The target was a bacterial hydrogenase expression/formation protein, or possibly one domain of it. Its binding site was a mostly helical surface, where hydrophobic side chains and a tryptophan lay among several acidic residues.

Target sequence: MFPELVQQLITTHHYPLLGESDVSEFINKHPYSVLFFCNDAKLFPETLDVAVILPELMSAFNGRIVPAIISRDDDMKVQRNYGFTTWPSLVFFKEGGYLGTISKVRDWDEYLDEIQTLIMSKPTTPPIKIALSQN

Starting minibinder, 82 residues: MSEAEKKFKEGLRERMKETIKRTEEAIEALKKLGIPVSEEKKKELEELKKEIKNPMALSSSRLSPLYRKLAILLAELKEELQ

Modelled complex:
Amino acid sequence: MFPELVQQLITTHHYPLLGESDVSEFINKHPYSVLFFCNDAKLFPETLDVAVILPELMSAFNGRIVPAIISRDDDMKVQRNYGFTTWPSLVFFKEGGYLGTISKVRDWDEYLDEIQTLIMSKPTTPPIKIALSQN
Amino acid sequence: MSEAEKKFKEGLRERMKETIKRTEEAIEALKKLGIPVSEEKKKELEELKKEIKNPMALSSSRLSPLYRKLAILLAELKEELQ
């Protein structure tokens, strides 16, 4: 169950709630998209700050970037594909390709600069934490 | 300050004003039901109101945690009303 401020993104702003199996279709369907990873807002209270800012950020980019929320059940499964270890995180995509991750909270001008840089860039390979193996 | 940032802060200011009003109404409703309201929660509300007296003077990263604290306070009081 999400806290009220996160829940409002779904109920009021109509952001889709995605499980692991939904992500590929979503990011390939939209020219620009962003996935919001909330984790537990009791452990990561800045999640609520991002939830408040996100709709206004999307408006500042004139709807060019389509947001979705990753379900609590699948947060860790999906997070592994993008190599971040902090929450909240916003993971940006261009035509299904990874652009980058913005973790924690930024000031308004920092968000605009960082997001603009990401959407002007070419997709790249997400960072992957390499598990130690015997091979 | 950009027009988009100004719009964000103005919207947040209005959401904060509404949340303060709802919090005060929740406190009053608890009083009418004879349910004691924590002095700590009443003090927290007054401290938050002081900190956000001029929200347009604060950066967005300073302002959003204050709104978060207000929203949590209201949610706790609404839970006591149920």

The structures and binding effects here came from computation, so treat them as plausible estimates rather than measurements.

The binder initially made contact through helices 1 and 3. On helix 1, Ala4, Glu5 and Phe8 gathered around target Trp108, and Phe8 also reached target Val52, Ile53 and Glu56. On helix 3, Ser60 and Ser61 hydrogen-bonded to target Asp107, while Ser64 and Arg68 met target Asp49. Binder Tyr67, Ala71 and Ile72 covered a patch formed by target Leu5, Leu48 and Val52. Each variant was made from, and compared with, the best design so far, called the baseline.

The first variant, A26N with A71I, was predicted to impair binding. Binder Ala26 on helix 1 had no consistent target contact, whereas Ala71 rested against target Leu5. The variant could not be placed reliably. A branched isoleucine may have crowded a spot sized for alanine, but the two mutations were not tested separately.

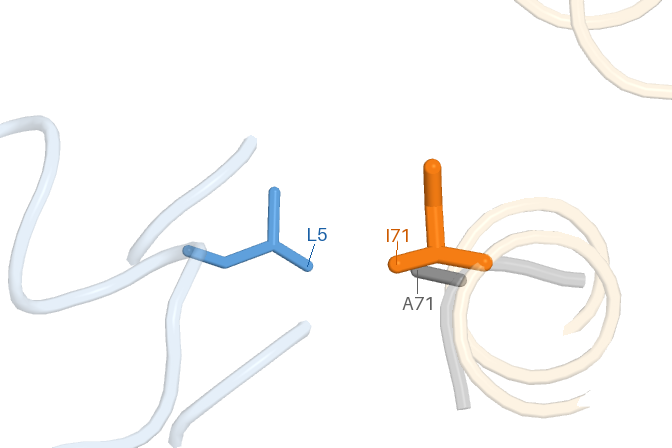
A71I beside target Leu5, with the old side chain in gray, the new one in orange and target residues in blue. These views use one predicted model apiece and draw its polar contacts as dashes; the text follows the consensus of the predictions, so the two can differ.

L12Q was predicted to be harmful. Binder Leu12 on helix 1 only grazed target Val52, and the glutamine variant had no dependable binding pose. Such a faint contact offered little explanation.

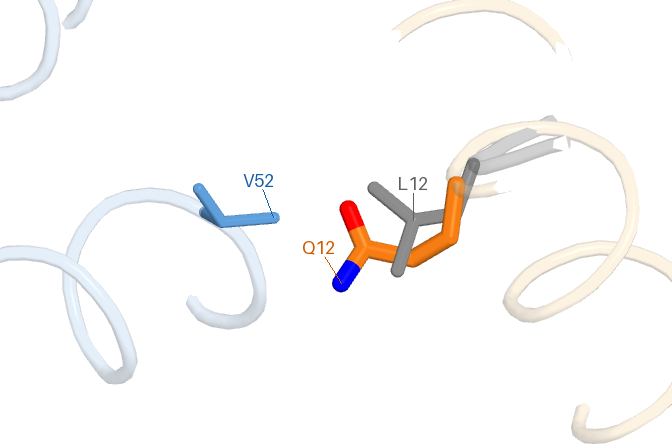
L12Q near target Val52.

With L12F, the prediction was for diminished binding. Replacing the same leucine with an aromatic ring kept the position hydrophobic but left the complex uncertain, so extra bulk near target Val52 was apparently no advantage.

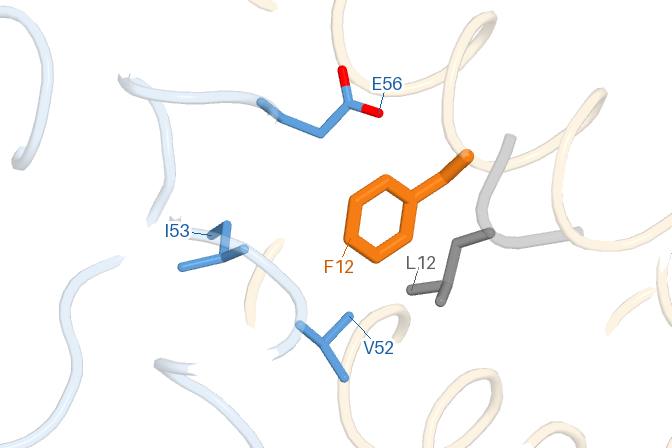
L12F with target Val52, Ile53 and Glu56.

R15V was predicted to impair binding. Binder Arg15, a turn further along helix 1, had brushed target Leu5, Gln8 and Val52. No trustworthy pose emerged with valine. The loss of reach, the loss of positive charge or valine's poorer fit in helices could each have contributed.

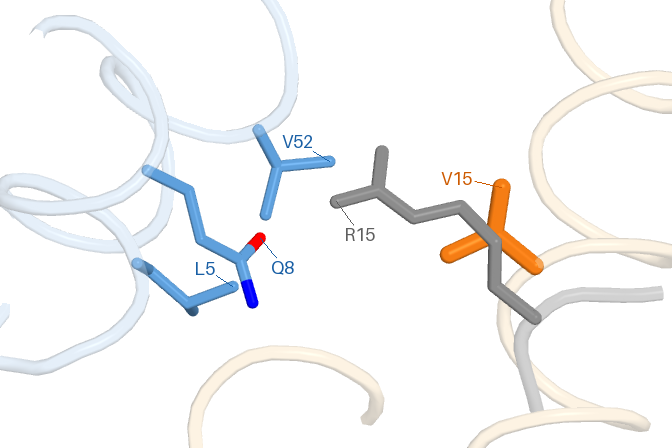
R15V with target Leu5, Gln8 and Val52.

A4S was predicted to improve binding and became the baseline. Like alanine, binder Ser4 lay against target Trp108, but it also formed a hydrogen bond to that residue. Serine probably suited the spot by adding a hydroxyl with little extra bulk. On helix 3, binder Ser64 also gained a hydrogen bond to target Asp49.

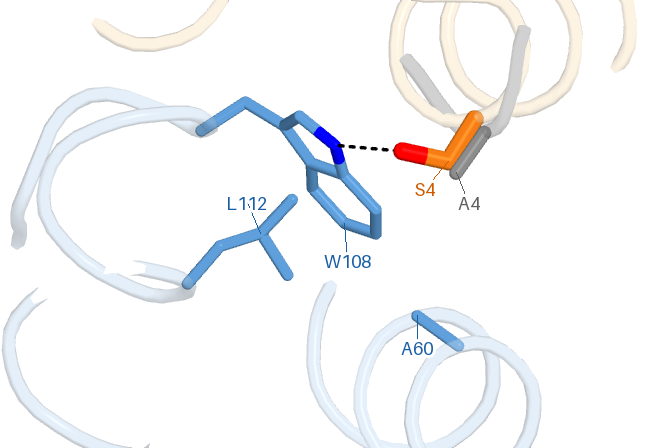
A4S with target Ala60, Trp108 and Leu112.

The charge reversal R68E was predicted to be harmless but no real help, so it was not kept. Binder Arg68 had lain against target Pro45, Leu48 and Asp49, forming a salt bridge with the aspartate. In a shifted pose, Glu68 touched target Pro3, Glu4, Leu5 and Leu48 and hydrogen-bonded to the backbone of Glu4 and Leu5.

Elsewhere, binder Arg15 gained a salt bridge to target Glu56, and binder Leu12 and Ser64 gained packing. In exchange, binder Ser4 lost its packing against target Trp108, Arg22 its salt bridge to target Glu4, and Ser60 its hydrogen bond to target Asp107. The gains and losses seem to have roughly cancelled.

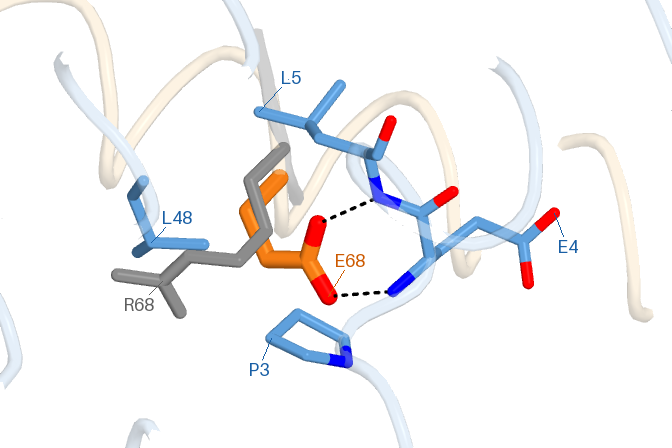
R68E with target Pro3, Glu4, Leu5 and Leu48, the old binder overlaid on the new pose.

Together, S4N and R22E were predicted to diminish binding. Binder Asn4 touched target Ala60 and Trp108 but lacked serine's hydrogen bond. Further along helix 1, Glu22 had no steady contact where arginine had paired with target Glu4. Either loss could have mattered, as could adding negative charge opposite an acidic surface.

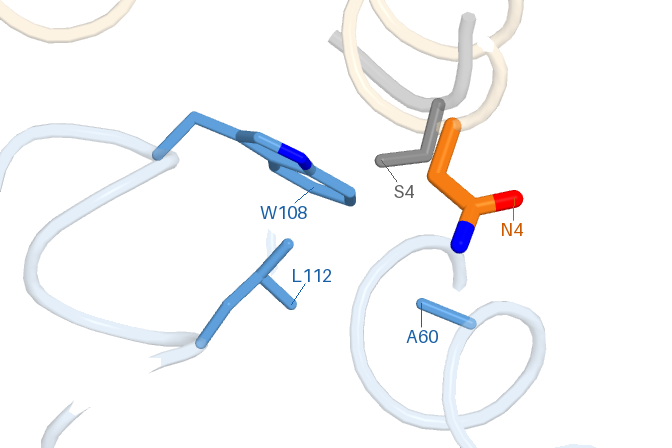
S4N with target Ala60, Trp108 and Leu112.

The pair S60I and S61D was predicted to be very harmful. Both binder serines had hydrogen-bonded to target Asp107, and Ser60 also to the backbone of target Trp108. No reliable complex remained. Isoleucine has no hydroxyl to offer, and aspartate would put a negative charge beside Asp107, though the share of each was unresolved.

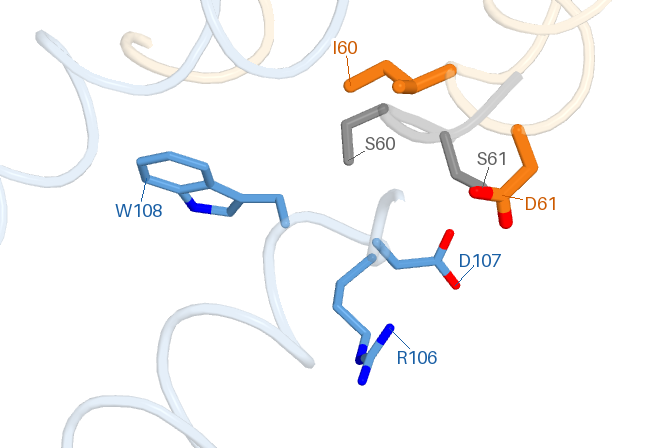
S60I and S61D with target Arg106, Asp107 and Trp108.

L12F, now on the baseline carrying Ser4, was again predicted to impair binding. This time the ring settled against target Val52, which leucine had hardly reached, but binder Ser4 lost its packing against target Trp108. Closer contact in one place may have cost a better fit in another.

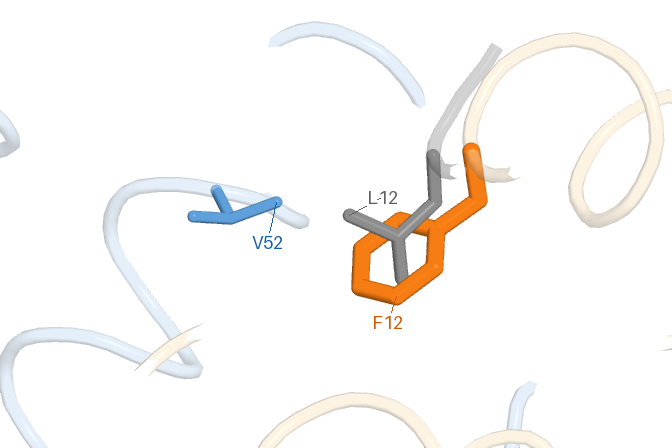
L12F beside target Val52.

F8R was predicted to diminish binding sharply. In the baseline, binder Phe8 sat among target Ile53, Glu56 and Trp108, while the arginine variant had no convincing pose. Arginine could in principle pair with Glu56, but this spot seemed to need a nonpolar ring more than a complementary charge.

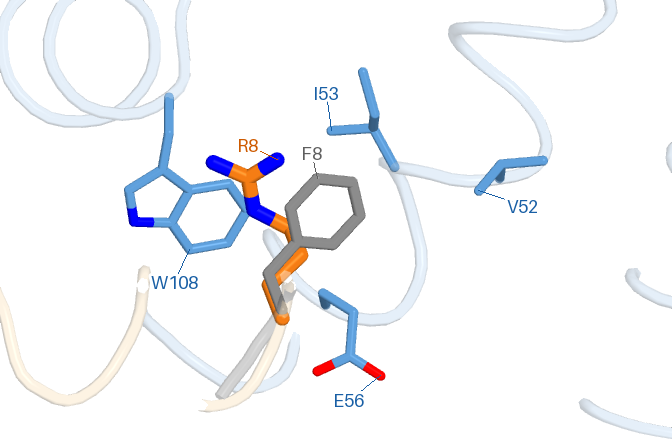
F8R with target Val52, Ile53, Glu56 and Trp108, the variant overlaid on the earlier pose.

Combining P65S with A75E was predicted to boost binding, and both helix 3 mutations were carried forward. Binder Pro65 had only skimmed target Asp49, whereas Ser65 hydrogen-bonded to it through the backbone. That made chemical sense, since proline lacks a backbone NH. Binder Ala75 had no steady contact, and Glu75 landed near the like-charged target Glu4. The serine looked the likelier source of the gain, but no variant isolated it.

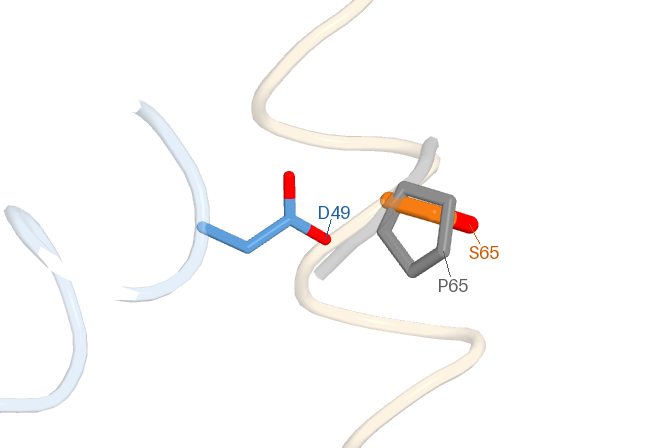
P65S beside target Asp49.

S2H with S64H was predicted to impair binding severely. Binder Ser2, in the N-terminal loop, had hydrogen-bonded to target Asp109. Binder Ser64 had bonded to target Asp49 and nestled against it and Ile53. With the histidines, the binder's placement became uncertain. Crowding at position 64 was plausible, as was the loss of either hydrogen bond.

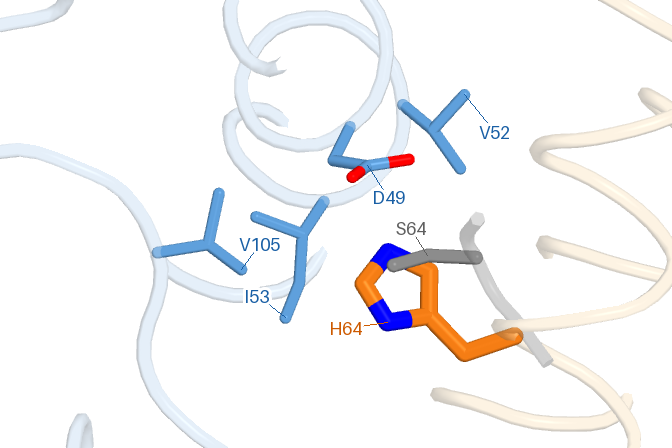
S64H with target Asp49, Val52, Ile53 and Val105.

The aromatic swap Y67W was predicted to be very harmful. Binder Trp67 on helix 3 contacted target Leu5 and Val52, just as tyrosine had. Binder Arg15 gained a hydrogen bond to the backbone of target Val52, while binder Ser65 lost its bond to target Asp49. The larger ring may have nudged the helix, but these changes did not clearly explain so large a drop.

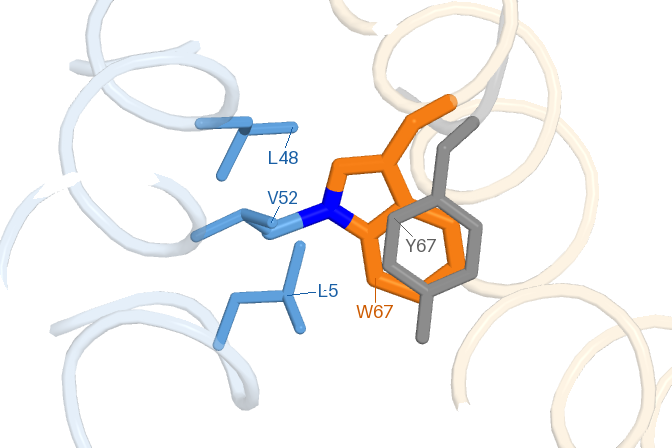
Y67W with target Leu5, Leu48 and Val52.

For S61T with I72V, the prediction was greatly diminished binding. Binder Thr61 kept the hydrogen bonds to target Asp107 but lost serine's close packing, and the shorter Val72 scarcely reached target Leu48. Binder Ser64 and Ser65 also lost their bonds to target Asp49, although binder Leu12 gained contact with target Val52. Helix 3 appeared sensitive even to this conservative pair of mutations.

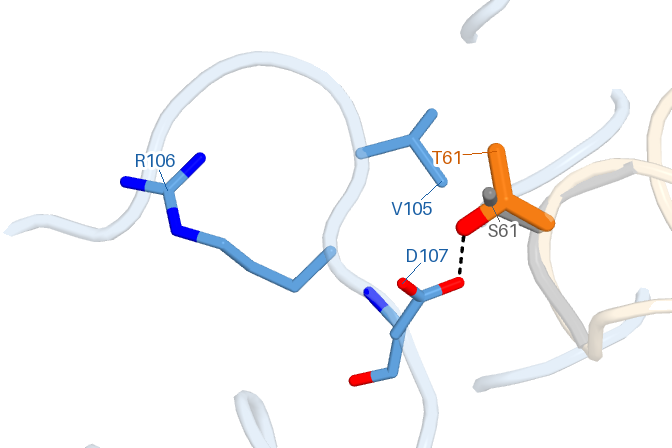
S61T with target Val105, Arg106 and Asp107.

L12Q, tried on the baseline carrying A4S, P65S and A75E, was predicted to be helpful and was kept. Binder Gln12 touched target Val52 as lightly as leucine had. Nearby, however, binder Arg15 now leaned on Val52 and formed a salt bridge with target Glu56. Binder Ser4 traded packing for a backbone hydrogen bond to target Trp108, and binder Ser64 and Ser65 lost their bonds to target Asp49. Since the same mutation had fared worse in the starting design, its benefit was probably indirect and dependent on the surrounding sequence.

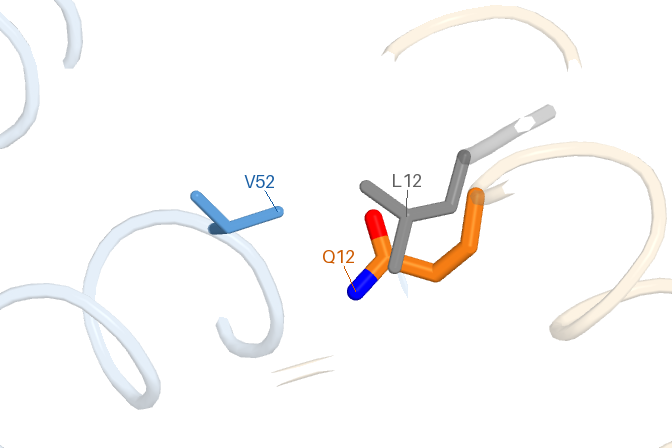
L12Q beside target Val52.

F8Y was predicted to impair binding badly. Binder Tyr8 stayed against target Trp108 but lost phenylalanine's contacts with target Ile53 and Glu56. The backbone bond from binder Ser4 to target Trp108 and the salt bridge from binder Arg22 to target Glu4 also disappeared. As with arginine, a longer side chain with a polar tip seemed a poor match here.

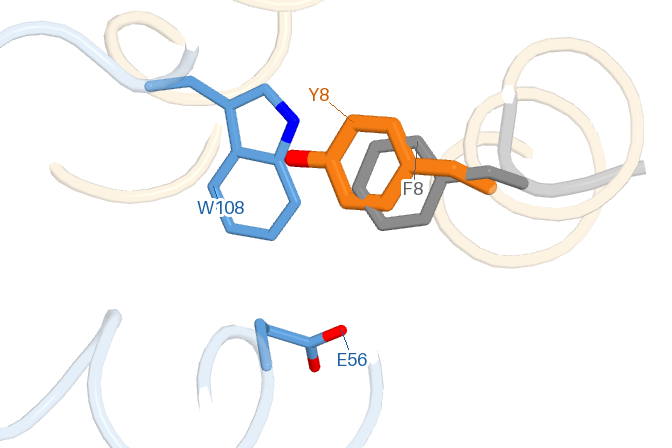
F8Y with target Glu56 and Trp108, the old binder overlaid on the new pose.

The best design carried A4S, L12Q, P65S and A75E. It was predicted to bind far better than the start, and its interface was modelled with confidence.

Final sequence: MSESEKKFKEGQRERMKETIKRTEEAIEALKKLGIPVSEEKKKELEELKKEIKNPMALSSSRLSSLYRKLAILLEELKEELQ

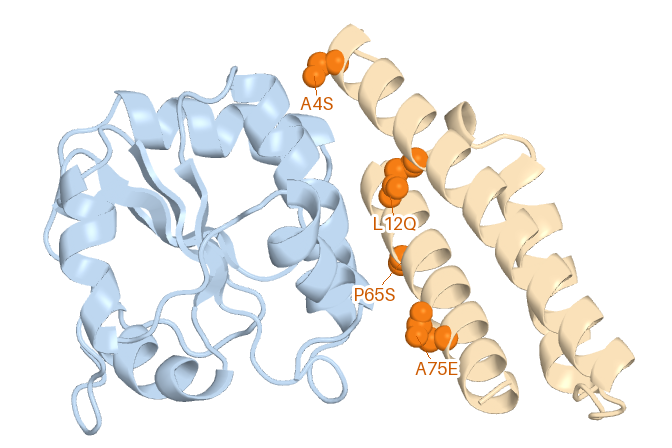
The final complex, with the target in pale blue, the binder in pale orange and side chains changed from the start as orange spheres.

Against this target, the predictions favored phenylalanine at binder position 8, lying against target Ile53, Glu56 and Trp108, with a small hydrogen-bonding serine at position 4. On binder helix 3, they favored serines at 60 and 61 beside target Asp107 and Trp108, and serine at 64 beside target Asp49. Binder Tyr67 and Ile72 covered the hydrophobic patch of target Leu5, Leu48 and Val52. Binder Arg15, Arg22, Arg68 and Lys78 paired with the target's acidic residues, although Arg68 was replaceable when the pose shifted. Binder Ser65 and Glu75 were supported only as a pair, and Gln12 only in the later background.

The predictions argued against polar-tipped replacements for binder Phe8, phenylalanine at 12, valine at 15 and tryptophan at 67. Less certainly, because those mutations came in pairs, they also disfavored enlarging the binder's interface serines or Ala71, shortening Ile72, and placing acidic residues at 22 or 61.